The target was an acylphosphatase from Alphaproteobacteria.

Target sequence: MTAHRTAHVLIHGRVQGVSFRAWTQHQAQLHGLKGWVRNRRDGTVEAVFSGPEDLVKVMLKACHEGPGGSRVEKVEILDQGDPDHDFSSRFEIRETA

Starting antibody Fv, numbered sequentially along each chain: VH: QVQLQESGPGLVKPSETLSLTCTVSGFSVSSSNLHWVRQAPGKGLEWLGVILKDGETFYNTPFTSRLTISVDTSKNQFSLKLSSVTAADTAVYYCARLVGMALAHWGQGTLVTVSS VL: EIVLTQSPDFQSVTPKEKVTITCRASQSVSELLHWYQQKPDQSPKLLIKHATTLESGIPSRFSGSGSGTDFTLTINSLEAEDAATYYCQQLFNLPLTFGQGTKLEIK

A model of the two together, with the target as the first chain:
């Protein structure tokens, strides 16, 4: 049985305008992860993934590759820890911040 | 014990709708992402589509206009309808359950023949 | 759409032999690549998930390696019961796709 974790990341590179958010939502939903993704005005993509630790790790590795058309330079981990209690059942795309 | 089993008519006439049901046990249809995969005789595996836990569906591109995947939580079943079938739709049809990012549980498969 | 190309399409093998099957993806799939075994008249059976992780109940003679675009399934001392068709499958991007299959037969 795998512990649950929450990871908060910033994804750097050519990552906006390349369907990164849609790809992230599809992957998270396919794998049963909760959380959200959004564009940042500084050009990064910000995401939170919450679920089984092994699946969160696989998702983070997938983010280093990103969808076709993207070029990911860095996945910066802002925080990792216990699950956040307030995620909706659906992985969300949030407004640009 | 987890089990999935396909059922439906083995023979369908061209232009009609192919309709299959997958009955599951050992888990709730509402707790899993559920897939349909087919295999034409002597050929490889072809992914058809998925229905997610929240009811959202994604279909493989050739089937977007003809395929419907749906769930019946009261019967613990999910189903496939493929409209306007031709001989090219003759295949063994499998239902499968996504677990931990892989299709870990499969039904036994059911052959559907499309013939006039 | 991500195309997976397996090699070889077919191989006739002798028991106890080491067998290697490759899968090449048309673009990176990270480690989201899985291997299935399908015996005649049976449904597919998950062997290896995430490129390298052996599924519970699968014999240790099976192993997987690779990441990105190039993946390998190895059977390190073939048993007669391993005669089957083997498929790789990616879950990195929709639509989900399978390789064309590699059929192993016993000499």
């Amino acid at each position: 049985m795998t512990a649950h974790r929450t990871a908060h990341v910033l994804i750097h590179g050519r990552v906006q305008g390349v369907s990164f958010r849609a790809w992230t939502q599809h992957q998270a939903q396919l794998h049963g992860l909760k959380g959200w993704v959004r564009n940042r005005r500084d050009g990064t993509v910000e995401a939170v993934f919450s679920g089984p630790e092994d699946l969160v790790k696989v998702m983070l590795k997938a983010c280093h590759e990103g969808p076709g058309g993207s070029r990911v330079e860095k996945v910066e981990i802002l925080d990792q820890g216990d699950p956040d209690h307030d995620f909706s059942s659906r992985f969300e795309i949030r407004e640009t911040a | 014990q987890v089990q999935l089993q396909e059922s439906g008519p083995g023979l369908v006439k061209p232009s009609e709708t192919l309709s299959l049901t997958c009955t599951v046990s050992g888990f709730s249809v509402s707790s899993s992402n559920l897939h349909w995969v087919r295999q034409a005789p002597g050929k490889g595996l072809e992914w058809l589509g998925v229905i997610l836990k929240d009811g959202e569906t994604f279909y493989n591109t050739p089937f977007t206009s003809r395929l419907t995947i749906s769930v019946d939580t009261s019967k613990n079943q999910f189903s496939l309808k493929l409209s306007s079938v031709t001989a090219a739709d003759t295949a063994v049809y499998y239902c499968a359950r996504l677990v931990g990012m892989a299709l870990a549980h499969w039904g036994q498969g059911t052959l559907v023949t499309v013939s006039s | 759409e991500i195309v997976l190309t397996q090699s070889p399409d077919f191989q006739s093998v002798t028991p106890k032999e080491k067998v290697t099957i490759t899968c090449r993806a048309s673009q990176s799939v990270s480690e989201l690549l899985h291997w299935y075994q399908q015996k005649p008249d049976q449904s597919p059976k998950l062997l290896i998930k995430h490129a390298t992780t052996l599924e519970s109940g699968i014999p240790s003679r099976f192993s997987g390696s690779g990441s990105g675009t190039d993946f390998t399934l190895t059977i390190n001392s073939l048993e007669a019961e391993d005669a089957a068709t083997y498929y790789c499958q990616q879950l990195f991007n929709l639509p989900l796709t399978f390789g064309q299959g590699t059929k192993l037969e016993i000499k």

All structures and outcomes described here were computed, and none was measured.

The first candidate carried light S30H. Per the model, binding moved downward relative to the starting design. The serine had rested against target E65, and the variant could not be placed reliably on the target. A bulky ring may have fitted poorly there, and serine stayed.

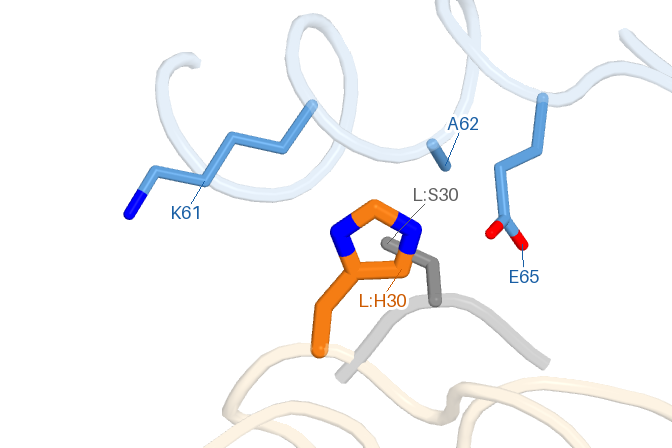
Light S30H near target K61, A62 and E65, with the old side chain gray, the new one orange and target residues blue. Throughout, dashed lines are the polar contacts of just the one model drawn; a bond that most other predictions lack is treated as absent in the text.

For the variant combining heavy F58H with light S28K/L91R, predicted binding deteriorated. Heavy F58 had lain against target H26, light S28 had hydrogen-bonded to target E65, and light L91 had grazed target Q27 and H31. No dependable pose emerged, so the loss could not be traced to any one replacement. All three were dropped.

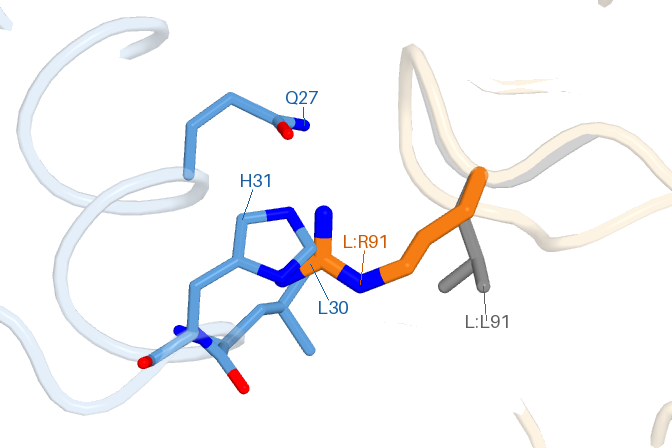
Light L91R, laid onto the earlier design's pose, near target Q27, L30 and H31.

Next came heavy F58Q alone: computed binding fell below that of the starting design. The phenylalanine had packed against target H26, whereas the glutamine variant had no clear placement. A flexible amide was probably a poor substitute for a flat aromatic face beside that histidine. Phenylalanine was retained.

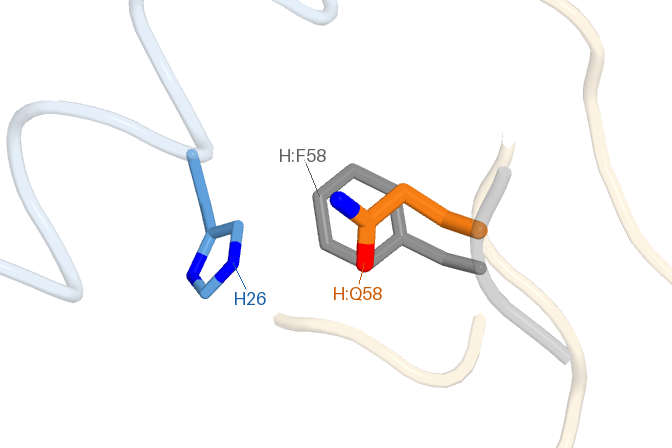
Heavy F58Q beside target H26.

With light E55V/L91M/L94M, the modelled complex seemed more tightly bound. Light position 55 made no lasting target contact before or after. Where light L91 had only brushed the target, M91 packed against target H31 and formed a backbone hydrogen bond to target Q27. Light M94 kept the leucine's contact with target L30 but lost the one with H26. Flexible methionines may have settled more easily onto this helix, though no single replacement could be credited. This candidate became the working design.

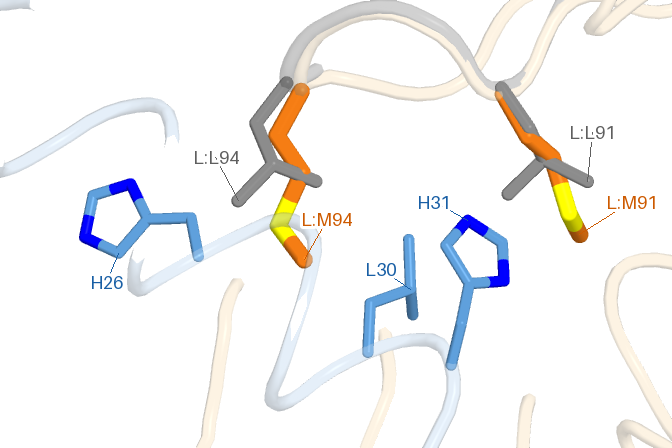
Light L91M/L94M near target H26, L30 and H31.

After heavy D54R/M101L with light S30V, the model put binding far below that of the working design. Heavy M101 had nestled against target H31, L55 and V58. Heavy D54 had only skirted target Q29 and R90, as light S30 had target K61, A62 and E65. The new contacts could not be established. Branched leucine might have fitted the methionine's site badly, or arginine might have repelled target R90, but neither idea was tested alone. The candidate was discarded.

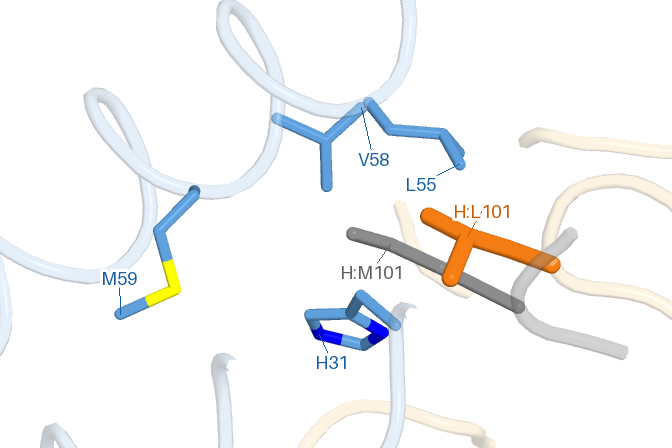
Heavy M101L among target H31, L55, V58 and M59.

For heavy E56K/F58R with light E31V, binding was predicted to deteriorate sharply. Heavy E56 had hydrogen-bonded to target Q29, heavy F58 had met target H26, and light E31 had both packed against target K61 and formed a salt bridge with it. With three contacts disturbed at once and no trustworthy pose, the cause remained open. The working design stood.

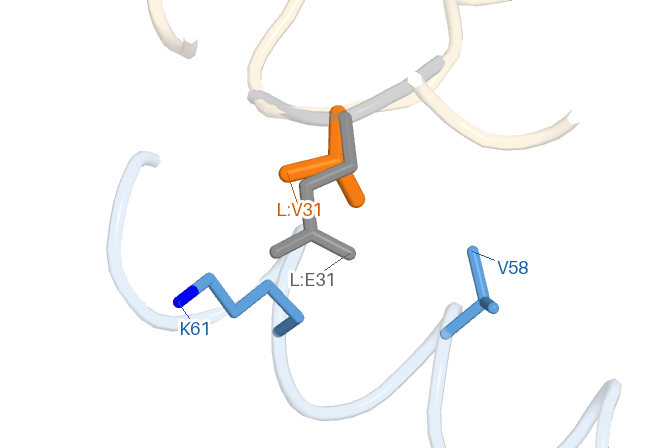
Light E31V near target V58 and K61.

Light E31V/M91L/M94L followed: computed binding dropped far below that of the working design, again without a reliable pose. This candidate removed the charge facing target K61 and restored the leucines in place of the methionines that had engaged target Q27, H31 and L30. Light E31V had now appeared in two large losses, which cast suspicion on valine there without isolating it. Nothing was carried forward.

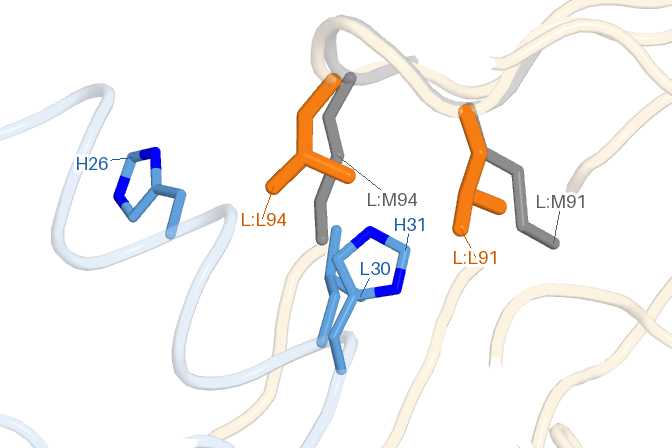
Light M91L/M94L near target H26, L30 and H31.

With heavy F58Y, the complex seemed more tightly bound in the model. Tyrosine packed against target H26 as phenylalanine had. Elsewhere, heavy E56 lost its hydrogen bond to target Q29 and light S28 its packing against target E65, so the contacts did not explain the gain. A ring tipped with a hydroxyl may have suited these polar surroundings while preserving the aromatic face that glutamine lacked. The replacement joined the working design.

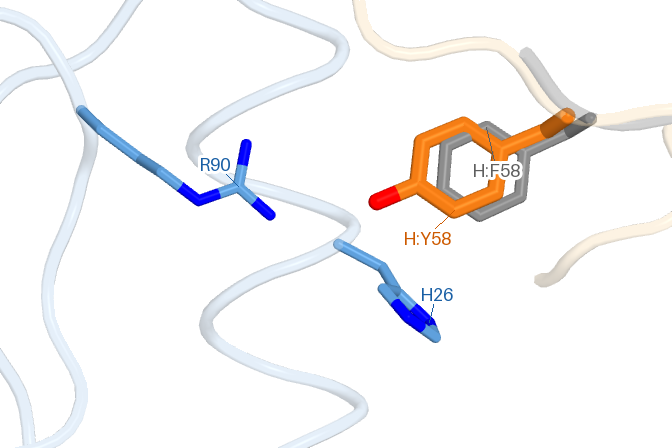
Heavy F58Y with target H26 and R90.

Per the model, binding after light H50I moved upward relative to the working design. Both side chains contacted target V58, but nonpolar isoleucine was plausibly a better partner for valine than polar histidine was. Light S28 also regained its packing against target E65, and light S30 settled against target A62. The isoleucine was kept.

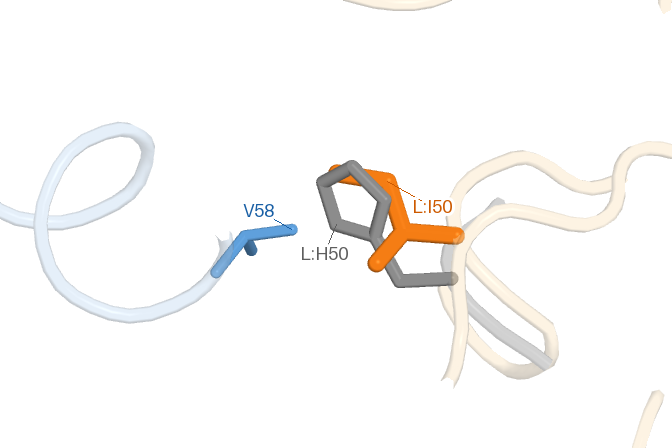
Light H50I beside target V58.

For the heavy E56K variant, predicted binding persisted essentially unchanged. In the working design the glutamate formed a salt bridge with target R90, and lysine put a like charge near that arginine. Heavy Y58 gained a hydrogen bond to target Q29 while heavy D54 lost one. Tolerance of a charge reversal suggested that this bridge contributed little, as often happens where water screens the charges. Glutamate stayed.

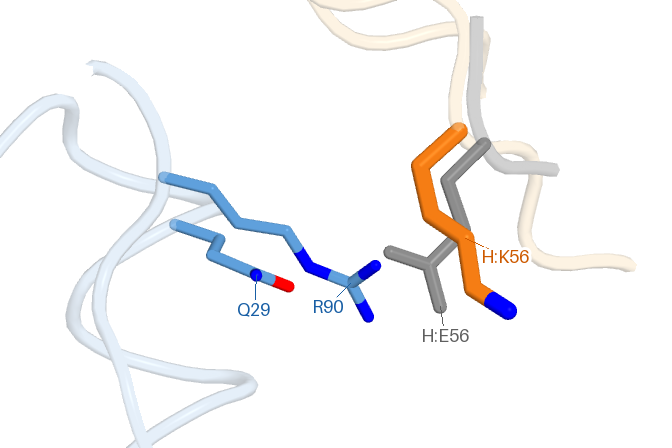
Heavy E56K near target Q29 and R90.

Then came heavy L52T: modelled binding held about steady. Leucine had leaned on target Q29, which the shorter threonine scarcely reached. Light L96 gained packing against target L30, while heavy D54 lost its hydrogen bond to target Q29 and light S28 its packing against target E65. These shifts were apparently minor or offsetting, and the replacement was not adopted.

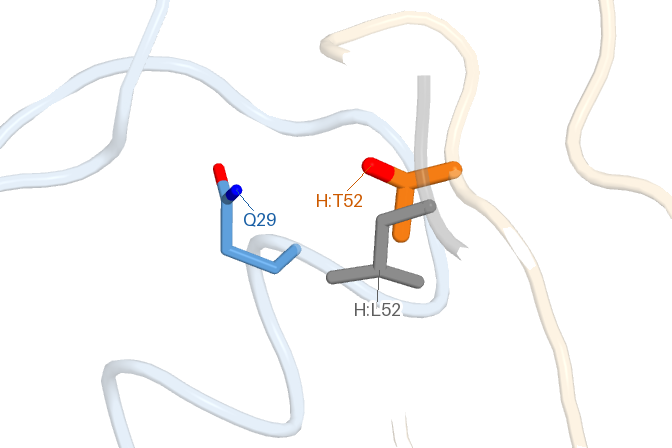
Heavy L52T beside target Q29.

With light E31Q, the predicted complex seemed about as tightly bound as before. The salt bridge to target K61 gave way to simple packing against that lysine, and light S28 no longer packed against target E65. The negative charge thus appeared dispensable, at least when a polar side chain of similar length took its place. The working design kept glutamate.

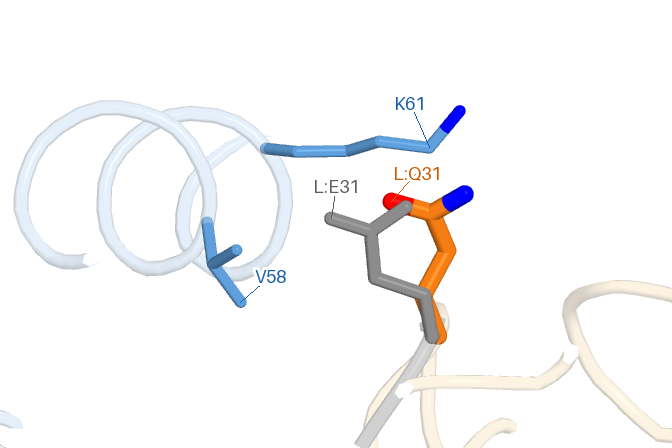
Light E31Q near target V58 and K61.

After light F92G, computed binding moved downward. Glycine preserved the backbone hydrogen bonds to target W23 and Q27 but lost the ring's packing against target W23, A62, E65 and G66. Light L96 gained contact with target L30, and light S28 lost its packing against target E65. Because the backbone bonds survived, the decline most likely reflected the missing aromatic surface. Phenylalanine remained.

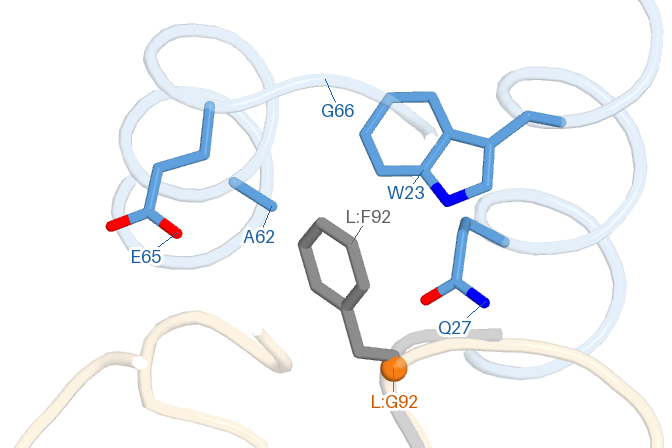
Light F92G among target W23, Q27, A62, E65 and G66.

For the light I50E variant, binding was expected to deteriorate greatly. Glutamate hardly touched target V58, against which isoleucine had packed. Light S28 and S30 lost packing against target E65 and A62, respectively, and light F92 lost its backbone hydrogen bond to target Q27. A carboxylate is costly to strip of water, and a valine offers it nothing in return, which probably unsettled the wider interface. The candidate was rejected.

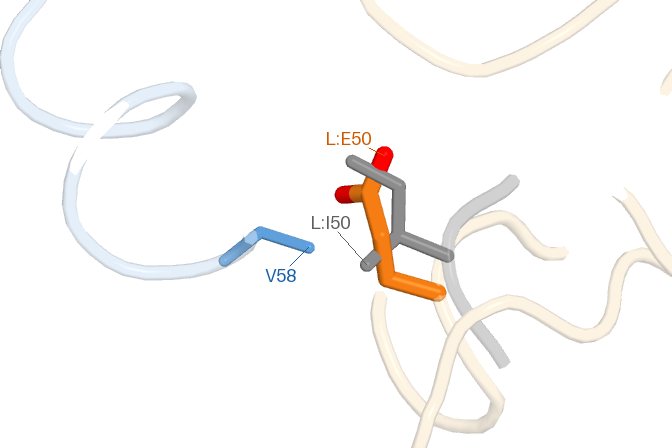
Light I50E beside target V58.

Light M91G was tried next: predicted binding held roughly level with the working design. Methionine's packing against target H31 and its backbone hydrogen bond to target Q27 gave way to glancing contacts with Q27, L30 and H31. Meanwhile, light N93 gained a hydrogen bond to target W23, and light M94 reached target H26. These neighbours may have compensated for the missing side chain. The working design was left as it was.

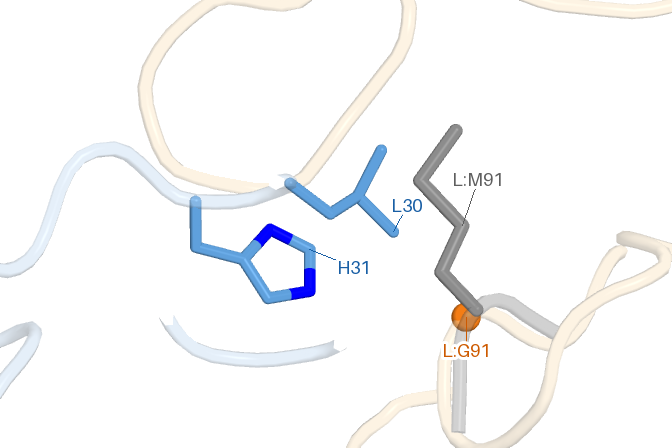
Light M91G near target L30 and H31.

The best design overall carried heavy F58Y and light H50I/E55V/L91M/L94M. It was predicted to bind far better than the start, with moderate confidence in the modelled interface.

Final sequence: VH: QVQLQESGPGLVKPSETLSLTCTVSGFSVSSSNLHWVRQAPGKGLEWLGVILKDGETYYNTPFTSRLTISVDTSKNQFSLKLSSVTAADTAVYYCARLVGMALAHWGQGTLVTVSS VL: EIVLTQSPDFQSVTPKEKVTITCRASQSVSELLHWYQQKPDQSPKLLIKIATTLVSGIPSRFSGSGSGTDFTLTINSLEAEDAATYYCQQMFNMPLTFGQGTKLEIK

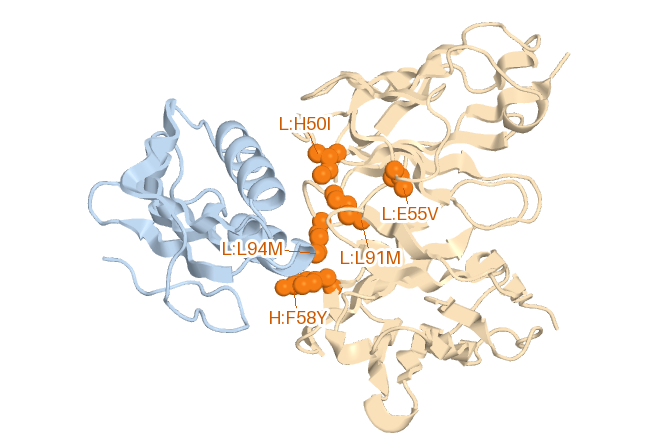
The whole final complex, with the target pale blue, the binder pale orange and side chains that differ from the start as orange spheres.

Taken together, the predictions favored aromatic and nonpolar packing against the target's helices. The clearest preferences were for isoleucine at light 50 against target V58, a large ring at light 92 across target W23, A62, E65 and G66, and an aromatic at heavy 58 against target H26, where tyrosine did best. The favored design also kept heavy M101 against target H31, L55 and V58, heavy L98 against target L30, light L32 against target V58, and heavy N33 hydrogen-bonded to the backbone of target Q29 and L30, though none was tested alone. The methionines at light 91 and 94 arrived within a favorable group, and the one at 91 appeared dispensable.

The salt bridges from heavy 56 and light 31 seemed to matter less, since either could be given up at little predicted cost. The predictions argued most strongly against an acidic residue at light 50, and also against removing the rings at light 92 or heavy 58 and placing histidine at light 30. Valine at light 31 and leucine at heavy 101 remained suspect, having appeared only in combinations that fared badly.